# Designing a minibinder against an Arabidopsis germin-like protein

The target was germin-like protein subfamily 1 member 1, from Arabidopsis thaliana.

Target sequence: DPDPLQDYCVSPPPSSHQQIFLNGKLCKDPTQASVSDFSTSALSRPGNTKTKPFMINVTVTTTANLPGLNTVGLTMARLDFGGSGVVPPHVHPRASEVTVCLDGVLLVGFVDTSGRVFTQELHPGETFVFPKGLIHFLYNIDTVSSALAVSGLSSQNPGTQIVSLSSFISKPPFLVEVLKSAYDINGQDVARIRKSLEG

Starting binder sequence: SEIAEEIEEVMNSDLSDLQKLVKLFRLEKQLPKKFYDLLEEYRKSGSISEKFQKDLAEVLMDMLYVHSRIEEVIEEKESQ

The predicted pose of the binder on its target:
Amino acid sequence: DPDPLQDYCVSPPPSSHQQIFLNGKLCKDPTQASVSDFSTSALSRPGNTKTKPFMINVTVTTTANLPGLNTVGLTMARLDFGGSGVVPPHVHPRASEVTVCLDGVLLVGFVDTSGRVFTQELHPGETFVFPKGLIHFLYNIDTVSSALAVSGLSSQNPGTQIVSLSSFISKPPFLVEVLKSAYDINGQDVARIRKSLEG
Amino acid sequence: SEIAEEIEEVMNSDLSDLQKLVKLFRLEKQLPKKFYDLLEEYRKSGSISEKFQKDLAEVLMDMLYVHSRIEEVIEEKESQ
Repeated sequence: DPDPLQDYCVSPPPSSHQQIFLNGKLCKDPTQASVSDFSTSALSRPGNTKTKPFMINVTVTTTANLPGLNTVGLTMARLDFGGSGVVPPHVHPRASEVTVCLDGVLLVGFVDTSGRVFTQELHPGETFVFPKGLIHFLYNIDTVSSALAVSGLSSQNPGTQIVSLSSFISKPPFLVEVLKSAYDINGQDVARIRKSLEG
Repeated sequence: SEIAEEIEEVMNSDLSDLQKLVKLFRLEKQLPKKFYDLLEEYRKSGSISEKFQKDLAEVLMDMLYVHSRIEEVIEEKESQ
């Protein structure tokens, strides 16, 4: 008689026919859980930071690369910065974020709902909190040297809303003509921009 | 801010939803450069001055404001 274990809900393989749920999430049979469900090397290598315009790479843990993360209420991100790399102003609607700088120096900041800004340089080992739902950014102040940070986010699905053109370029089809007019570009430019933002 | 005032003028106008969107995106277009220019000024000065913080707050708030207004007009258009 298996006692239902509520300690975890490992995400099953995509082809699974499992009918076990925790908080509406599909779970692997807990008797089939293994140590490999709870570890990943997904964040162990630097990402490519030579992608314009931001010169950064963000690698995240997901239930795909870390099945044991399912229902845990957390995710982790590795942030690689090229010279002058920037994570542009954005919002995580469903999570707060705690970021530690591990290499290089980062200028970070957020704005609260009253319009007050909080900014700080983070040196290796220093940590900063971005409260849920607030616009924030991270910037590598060195034009040559790379920087590295790691963040924990308080949701397995934080969401990201970048407050820029890229937020709107994949929105409803009627926006294509608006974007062409506002930016003096053609449809091939819009398609090219959409493709580059997917990468 | 000056951009915030221009956004208000667009929202309060009798322009069509599509005309409002064109103008709002043109205003939004200016904000990334302002943000990057502030970052460059910071890099050169090396200090978090009162002026830097006021200018940074302004550009970030303008980004939120224009984004919100663009979403609002899109929702109006889609409801038609």

All structures and binding effects described here were predicted by computation, and none was measured.

## The two ends of the interface

The first variant carried E71N, in helix 3 of the binder, and the modelled interface was about as good as before. E71 had rested against target F168, whereas the shorter asparagine found no lasting partner. That contact appeared dispensable, and the starting design remained the running best.

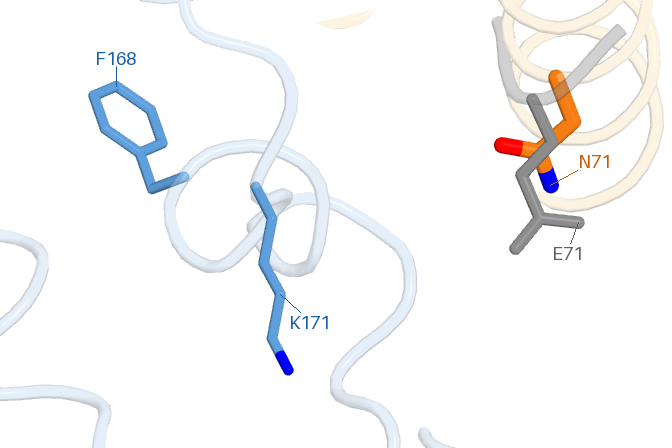
E71N near target F168 and K171, with the old side chain in gray, the new one in orange and target residues in blue. Only one of the repeated predictions is pictured each time, with dashes for its possible hydrogen bonds; the description keeps to bonds found in a majority of the models.

E28H, in helix 2, left predicted binding essentially unchanged. The glutamate had touched target S164 and hydrogen-bonded to target Y183. Histidine kept the first contact and exchanged the hydrogen bond for packing against target L165. The trade seemed even, and the mutation was not kept.

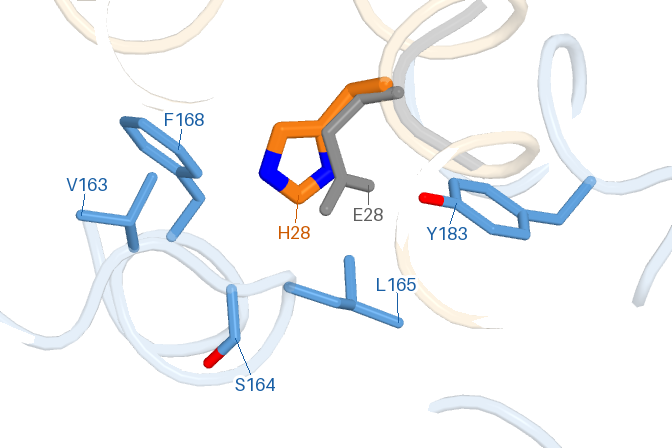
E28H among target V163, S164, L165, F168 and Y183.

With I48M, in the loop between helices 2 and 3, the modelled interface neither improved nor deteriorated appreciably. Isoleucine had lain against target strand residues L107, T119 and Q120, and methionine retained only the latter pair. Either hydrophobic side chain apparently served, so the running best stood.

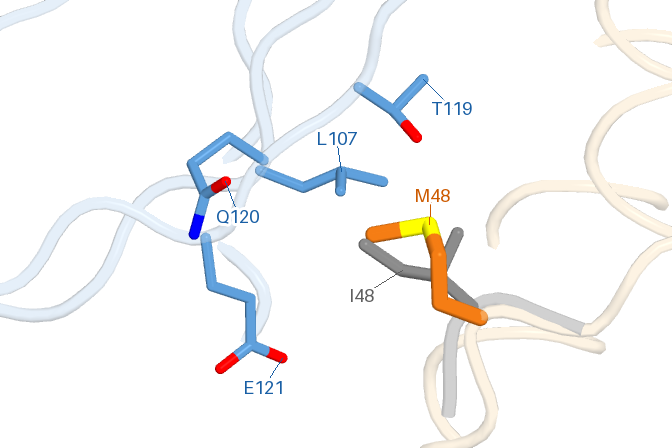
I48M beside target L107, T119, Q120 and E121.

A variant combining E28H, F52E, H67E and I74L was expected to be a far weaker binder and was discarded. It could not be placed reliably on the target, so only the old contacts offered clues. F52 had met target L107, H67 had met target V163 and F168, and I74 had met target F168, F174 and L175. Since E28H alone was tolerated, a plausible cause was the placement of glutamates against nonpolar surfaces, where a charge loses water without gaining a partner. An effect of I74L could not be excluded.

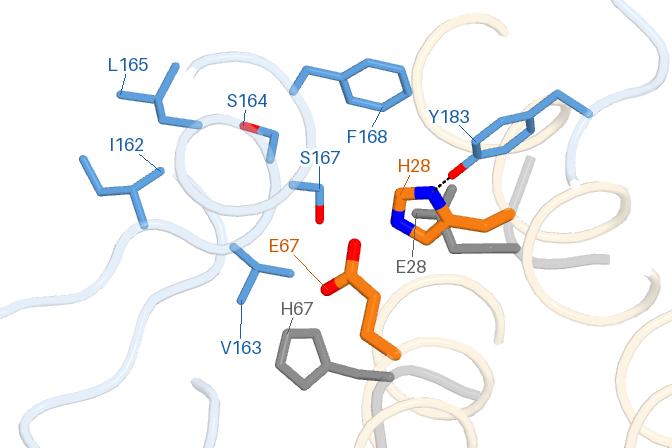
E28H and H67E, with target V163, S164, F168 and Y183 among the residues shown.

## Helix 2 and its neighbours

Under V22Q, F35R, L39V and A57K together, the modelled interface deteriorated severely, and none was retained. Again no trustworthy bound arrangement emerged. In the running best, V22 contacted target V178, S181 and A182, F35 contacted target P89 and F137, L39 contacted target Y139, and A57 contacted target V117. Adding polar or charged groups to these largely hydrophobic patches while shortening L39 probably disrupted packing, although no single mutation could be blamed.

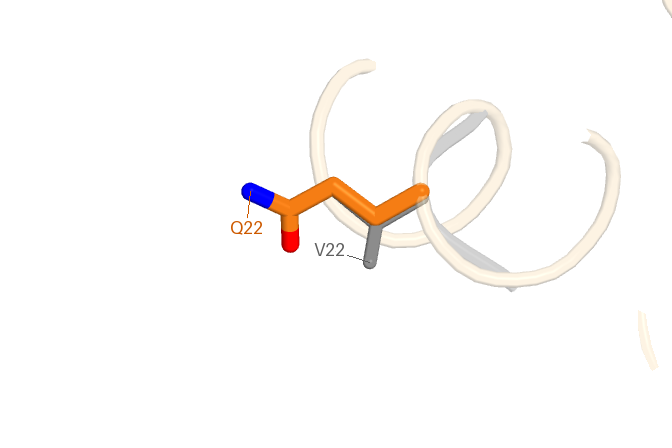
V22Q, with the old binder laid onto the new pose and no target residue near enough to draw.

R26E made little difference to expected binding and was not adopted. Arginine had donated a hydrogen bond to the backbone of target S181 and leaned on target A182. Glutamate preserved only the packing. Tolerance of this charge reversal suggested that neither the positive charge nor that hydrogen bond was essential.

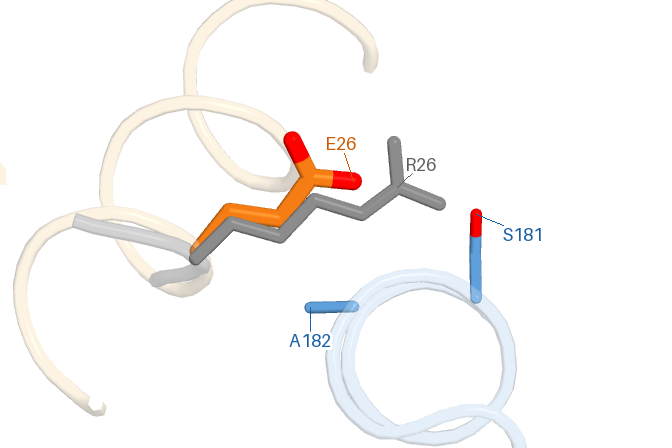
R26E next to target S181 and A182.

The K29R variant was predicted to bind about as well as the running best. Like lysine, arginine lay against target Y183, and it added hydrogen bonds to the backbone of target A182 and Y183. Such bonds may gain little when they merely replace bonds to water. K29 stayed.

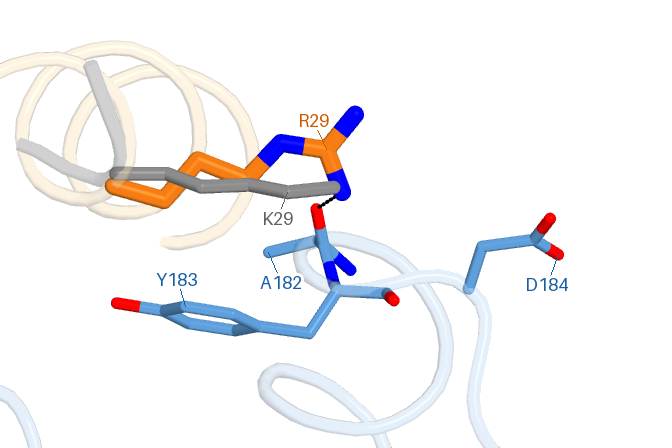
K29R alongside target A182, Y183 and D184.

L39I gave what was expected to be a weaker binder, so leucine was retained. Both side chains packed against target Y139, and the contacts did not explain the loss. One possibility was that branching close to the backbone suited this helical position poorly, which would also fit the earlier variant containing L39V.

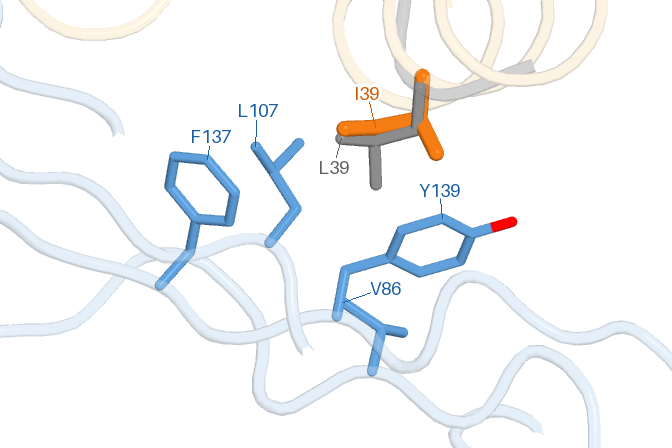
L39I with target V86, L107, F137 and Y139.

## The target's 160s loop and its strands

Combining K29R, V59A, E71N and K77Y left the quality of the modelled interface about level. R29 again bonded to the backbone of target A182 and Y183. N71 traded packing on target F168 for a hydrogen bond to target K171, Y77 took over the lysine's contact with target F174, and position 59 had no persistent partner before or after. Meanwhile binder F25 lost contact with target F168 and Y183, perhaps offsetting the gains. The set was not carried forward.

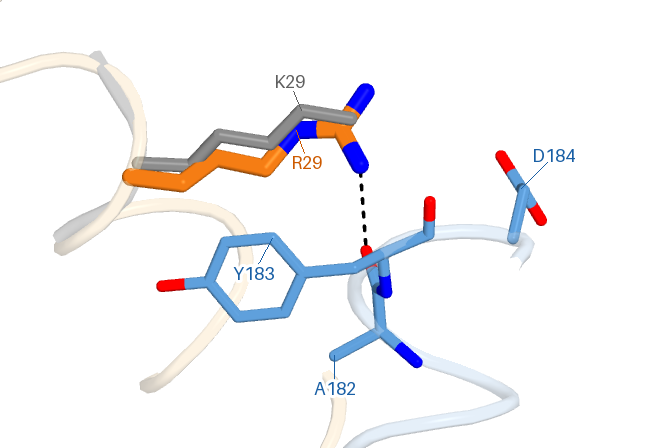
K29R in the combined variant, near target A182, Y183 and D184.

The next variant carried E28L, S45T and F52W, and the modelled interface improved, making it the running best. L28 stayed against target S164 without the glutamate's hydrogen bond to target Y183. Neither serine nor threonine at position 45 engaged the target steadily. W52 kept the phenylalanine's contact with target L107 and extended to target T119. Broader coverage of the strands by the larger ring, or removal of a charge at position 28, could have helped, but their effects were not separated.

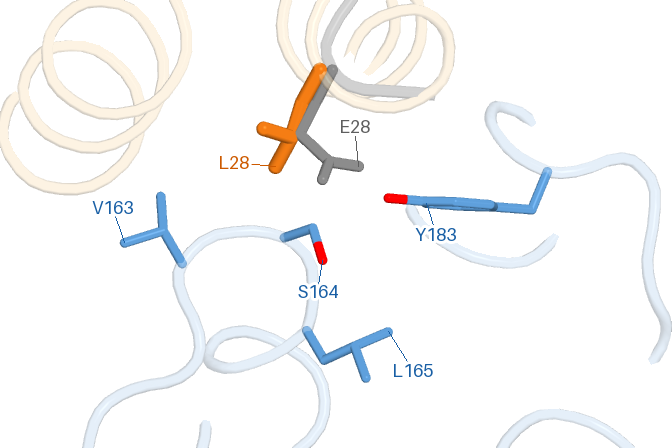
E28L beside target V163, S164, L165 and Y183.

Adding I48M, H67Y, E71N and K77Y was expected to make a slightly stronger binder, and all four entered the running best. I48 had by then only grazed target T119, whereas M48 packed against target T119 and Q120. H67 had touched target V163 and hydrogen-bonded to target S166; Y67 gave up that bond and spanned target Q161, V163 and F168. N71 reached target F168, which E71 no longer did, and Y77 replaced lysine against target F174.

The other three mutations had appeared in neutral variants, making the larger ring of Y67 a tempting explanation. The background had changed, however, and H67Y was not tested alone.

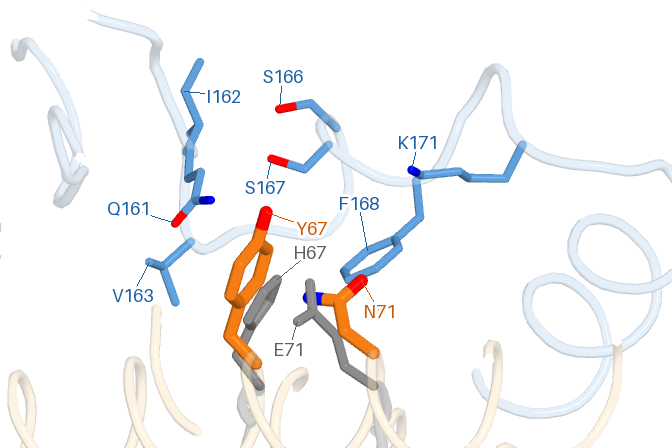
H67Y and E71N near target Q161, V163, S166, F168 and K171.

L60I, in helix 3, had no appreciable effect on predicted binding and was set aside. Isoleucine occupied the same hydrophobic patch as leucine, formed by target P89, V111, I135 and F137. The substitution that had been costly at position 39 was thus tolerated here, showing how much a conservative change depends on its surroundings.

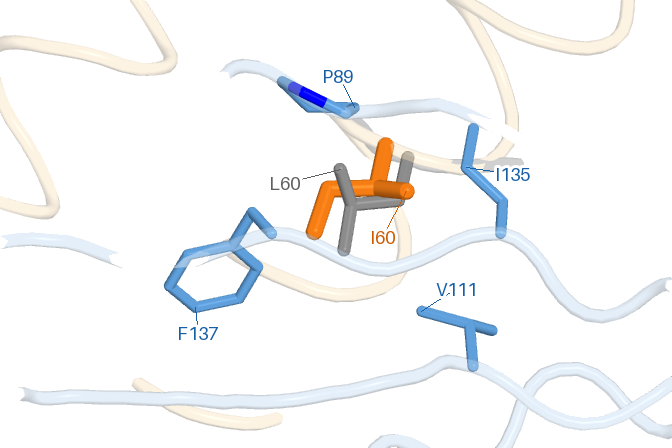
L60I against target P89, V111, I135 and F137.

With P32E, in helix 2, the modelled interface improved, and this variant became the running best. Proline had made no stable contact, but glutamate packed against target S164 and hydrogen-bonded to target Y183, as E28 had in the starting design. Proline also lacks the backbone amide hydrogen used in helical hydrogen bonding. The gain belonged to this mutation alone, though it could have reflected the new contacts, a more regular helix, or both.

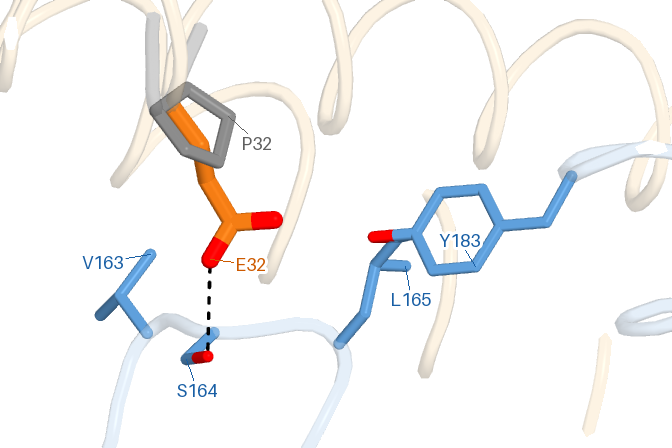
P32E near target V163, S164, L165 and Y183.

## The target's C-terminal helices and the central patch

Q19E, F25V and Y36K together left expected binding much the same and were not kept. Q19 had lacked a regular partner, while E19 touched target V190 and formed a salt bridge with target R194. F25 had packed against target F168, L175, V178 and L179; the smaller valine met target L165, L179 and A182. K36 lost the tyrosine's contact with target V86. Gains and losses may have cancelled, so the result did not show that each mutation was harmless.

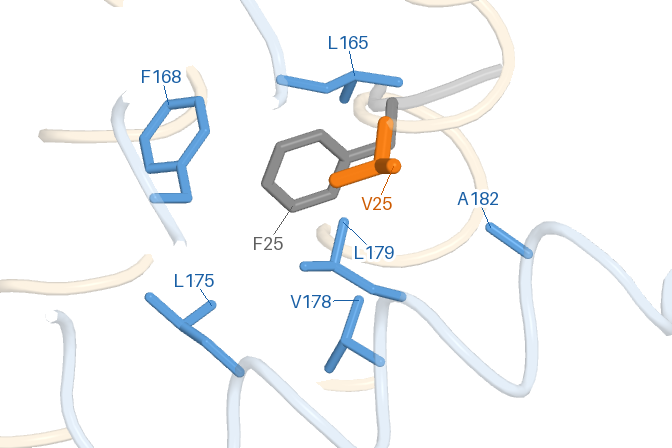
F25V among target L165, F168, L175, V178, L179 and A182.

The variant with W52L, A57F and L60V was predicted to be a much weaker binder and was rejected. L52 lost the tryptophan's hold on target L107 and T119. F57 lay against target V111 and G115, whereas alanine had touched target V117. V60 kept target P89, V111 and I135 but no longer reached target F137. Shrinking two side chains while enlarging one between them probably spoiled the fit of helix 3 against the strands, although the individual costs were unknown.

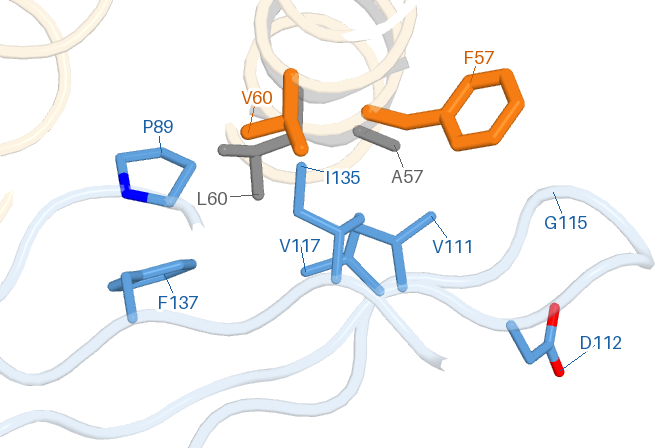
L60V and A57F with target P89, V111, G115, V117, I135 and F137.

When L21I, V22Y, F25I and I74P were introduced, the modelled interface deteriorated, and the running best was unchanged. L21 had brushed target F174, L175 and V178, whereas I21 met target Y183. Y22 left the valine's site on target V178 and A182 and only skimmed target I193 and S196. I25 moved from the phenylalanine's hydrophobic patch to target L197. At position 74, packing against target F168 and L175 gave way to a backbone hydrogen bond with target Y183. Such different partners suggested that the binder had shifted, perhaps because helix 2 was reshaped or proline distorted helix 3.

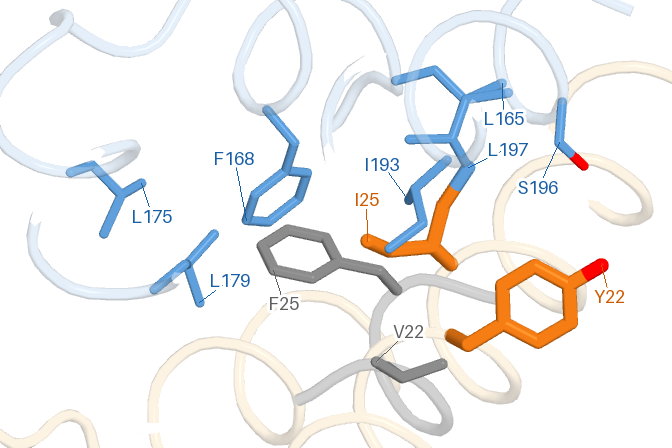
F25I and V22Y with target F168, L175, L179, I193, S196 and L197.

## The whole interface

The best design overall was the P32E variant, which also carried E28L, S45T, I48M, F52W, H67Y, E71N and K77Y. It was expected to be a far stronger binder than the starting design, and its interface was predicted with confidence.

Final binder sequence: SEIAEEIEEVMNSDLSDLQKLVKLFRLLKQLEKKFYDLLEEYRKTGSMSEKWQKDLAEVLMDMLYVYSRINEVIEEYESQ

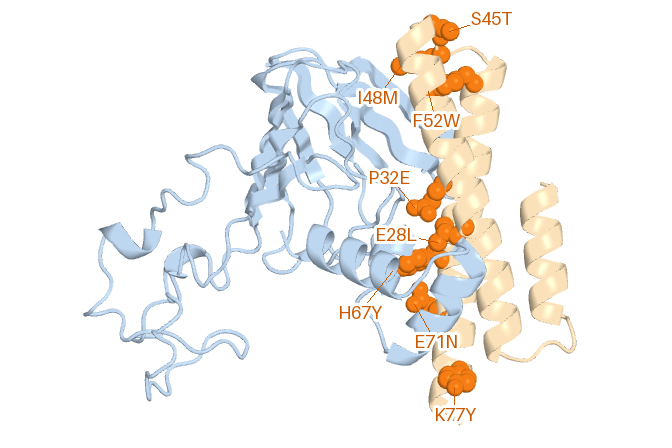
The final complex, with the target in pale blue, the binder in pale orange and side chains that differ from the start as orange spheres.

The predictions favored a long, mostly hydrophobic face on helices 2 and 3. At its centre, binder F35, L39, L56 and L60 covered target P89, V111, V117, I135, F137 and Y139. Leucine was preferred at position 39, while either leucine or isoleucine served at 60. Variants with several mutations pointed, less directly, to a small residue at 57 and a large aromatic at 52, facing target L107 and T119.

Toward the target's helices, the favored design placed binder V22, F25, Y67 and I74 on the nonpolar surface around target V163, F168, L175 and V178, although valine was tolerated at 25 in one combination. The clearest single gain came from glutamate in place of proline at 32, within reach of target S164 and Y183. Binder positions 26, 28, 29, 48, 71 and 77 accepted alternatives, and extra hydrogen bonds did not by themselves improve predicted binding.

The predictions disfavored β-branched residues at 39. They also disfavored combinations that put charges at 35, 52, 57 or 67, shrank 52 and 60 while enlarging 57, or paired a bulky residue at 22 with proline in helix 3.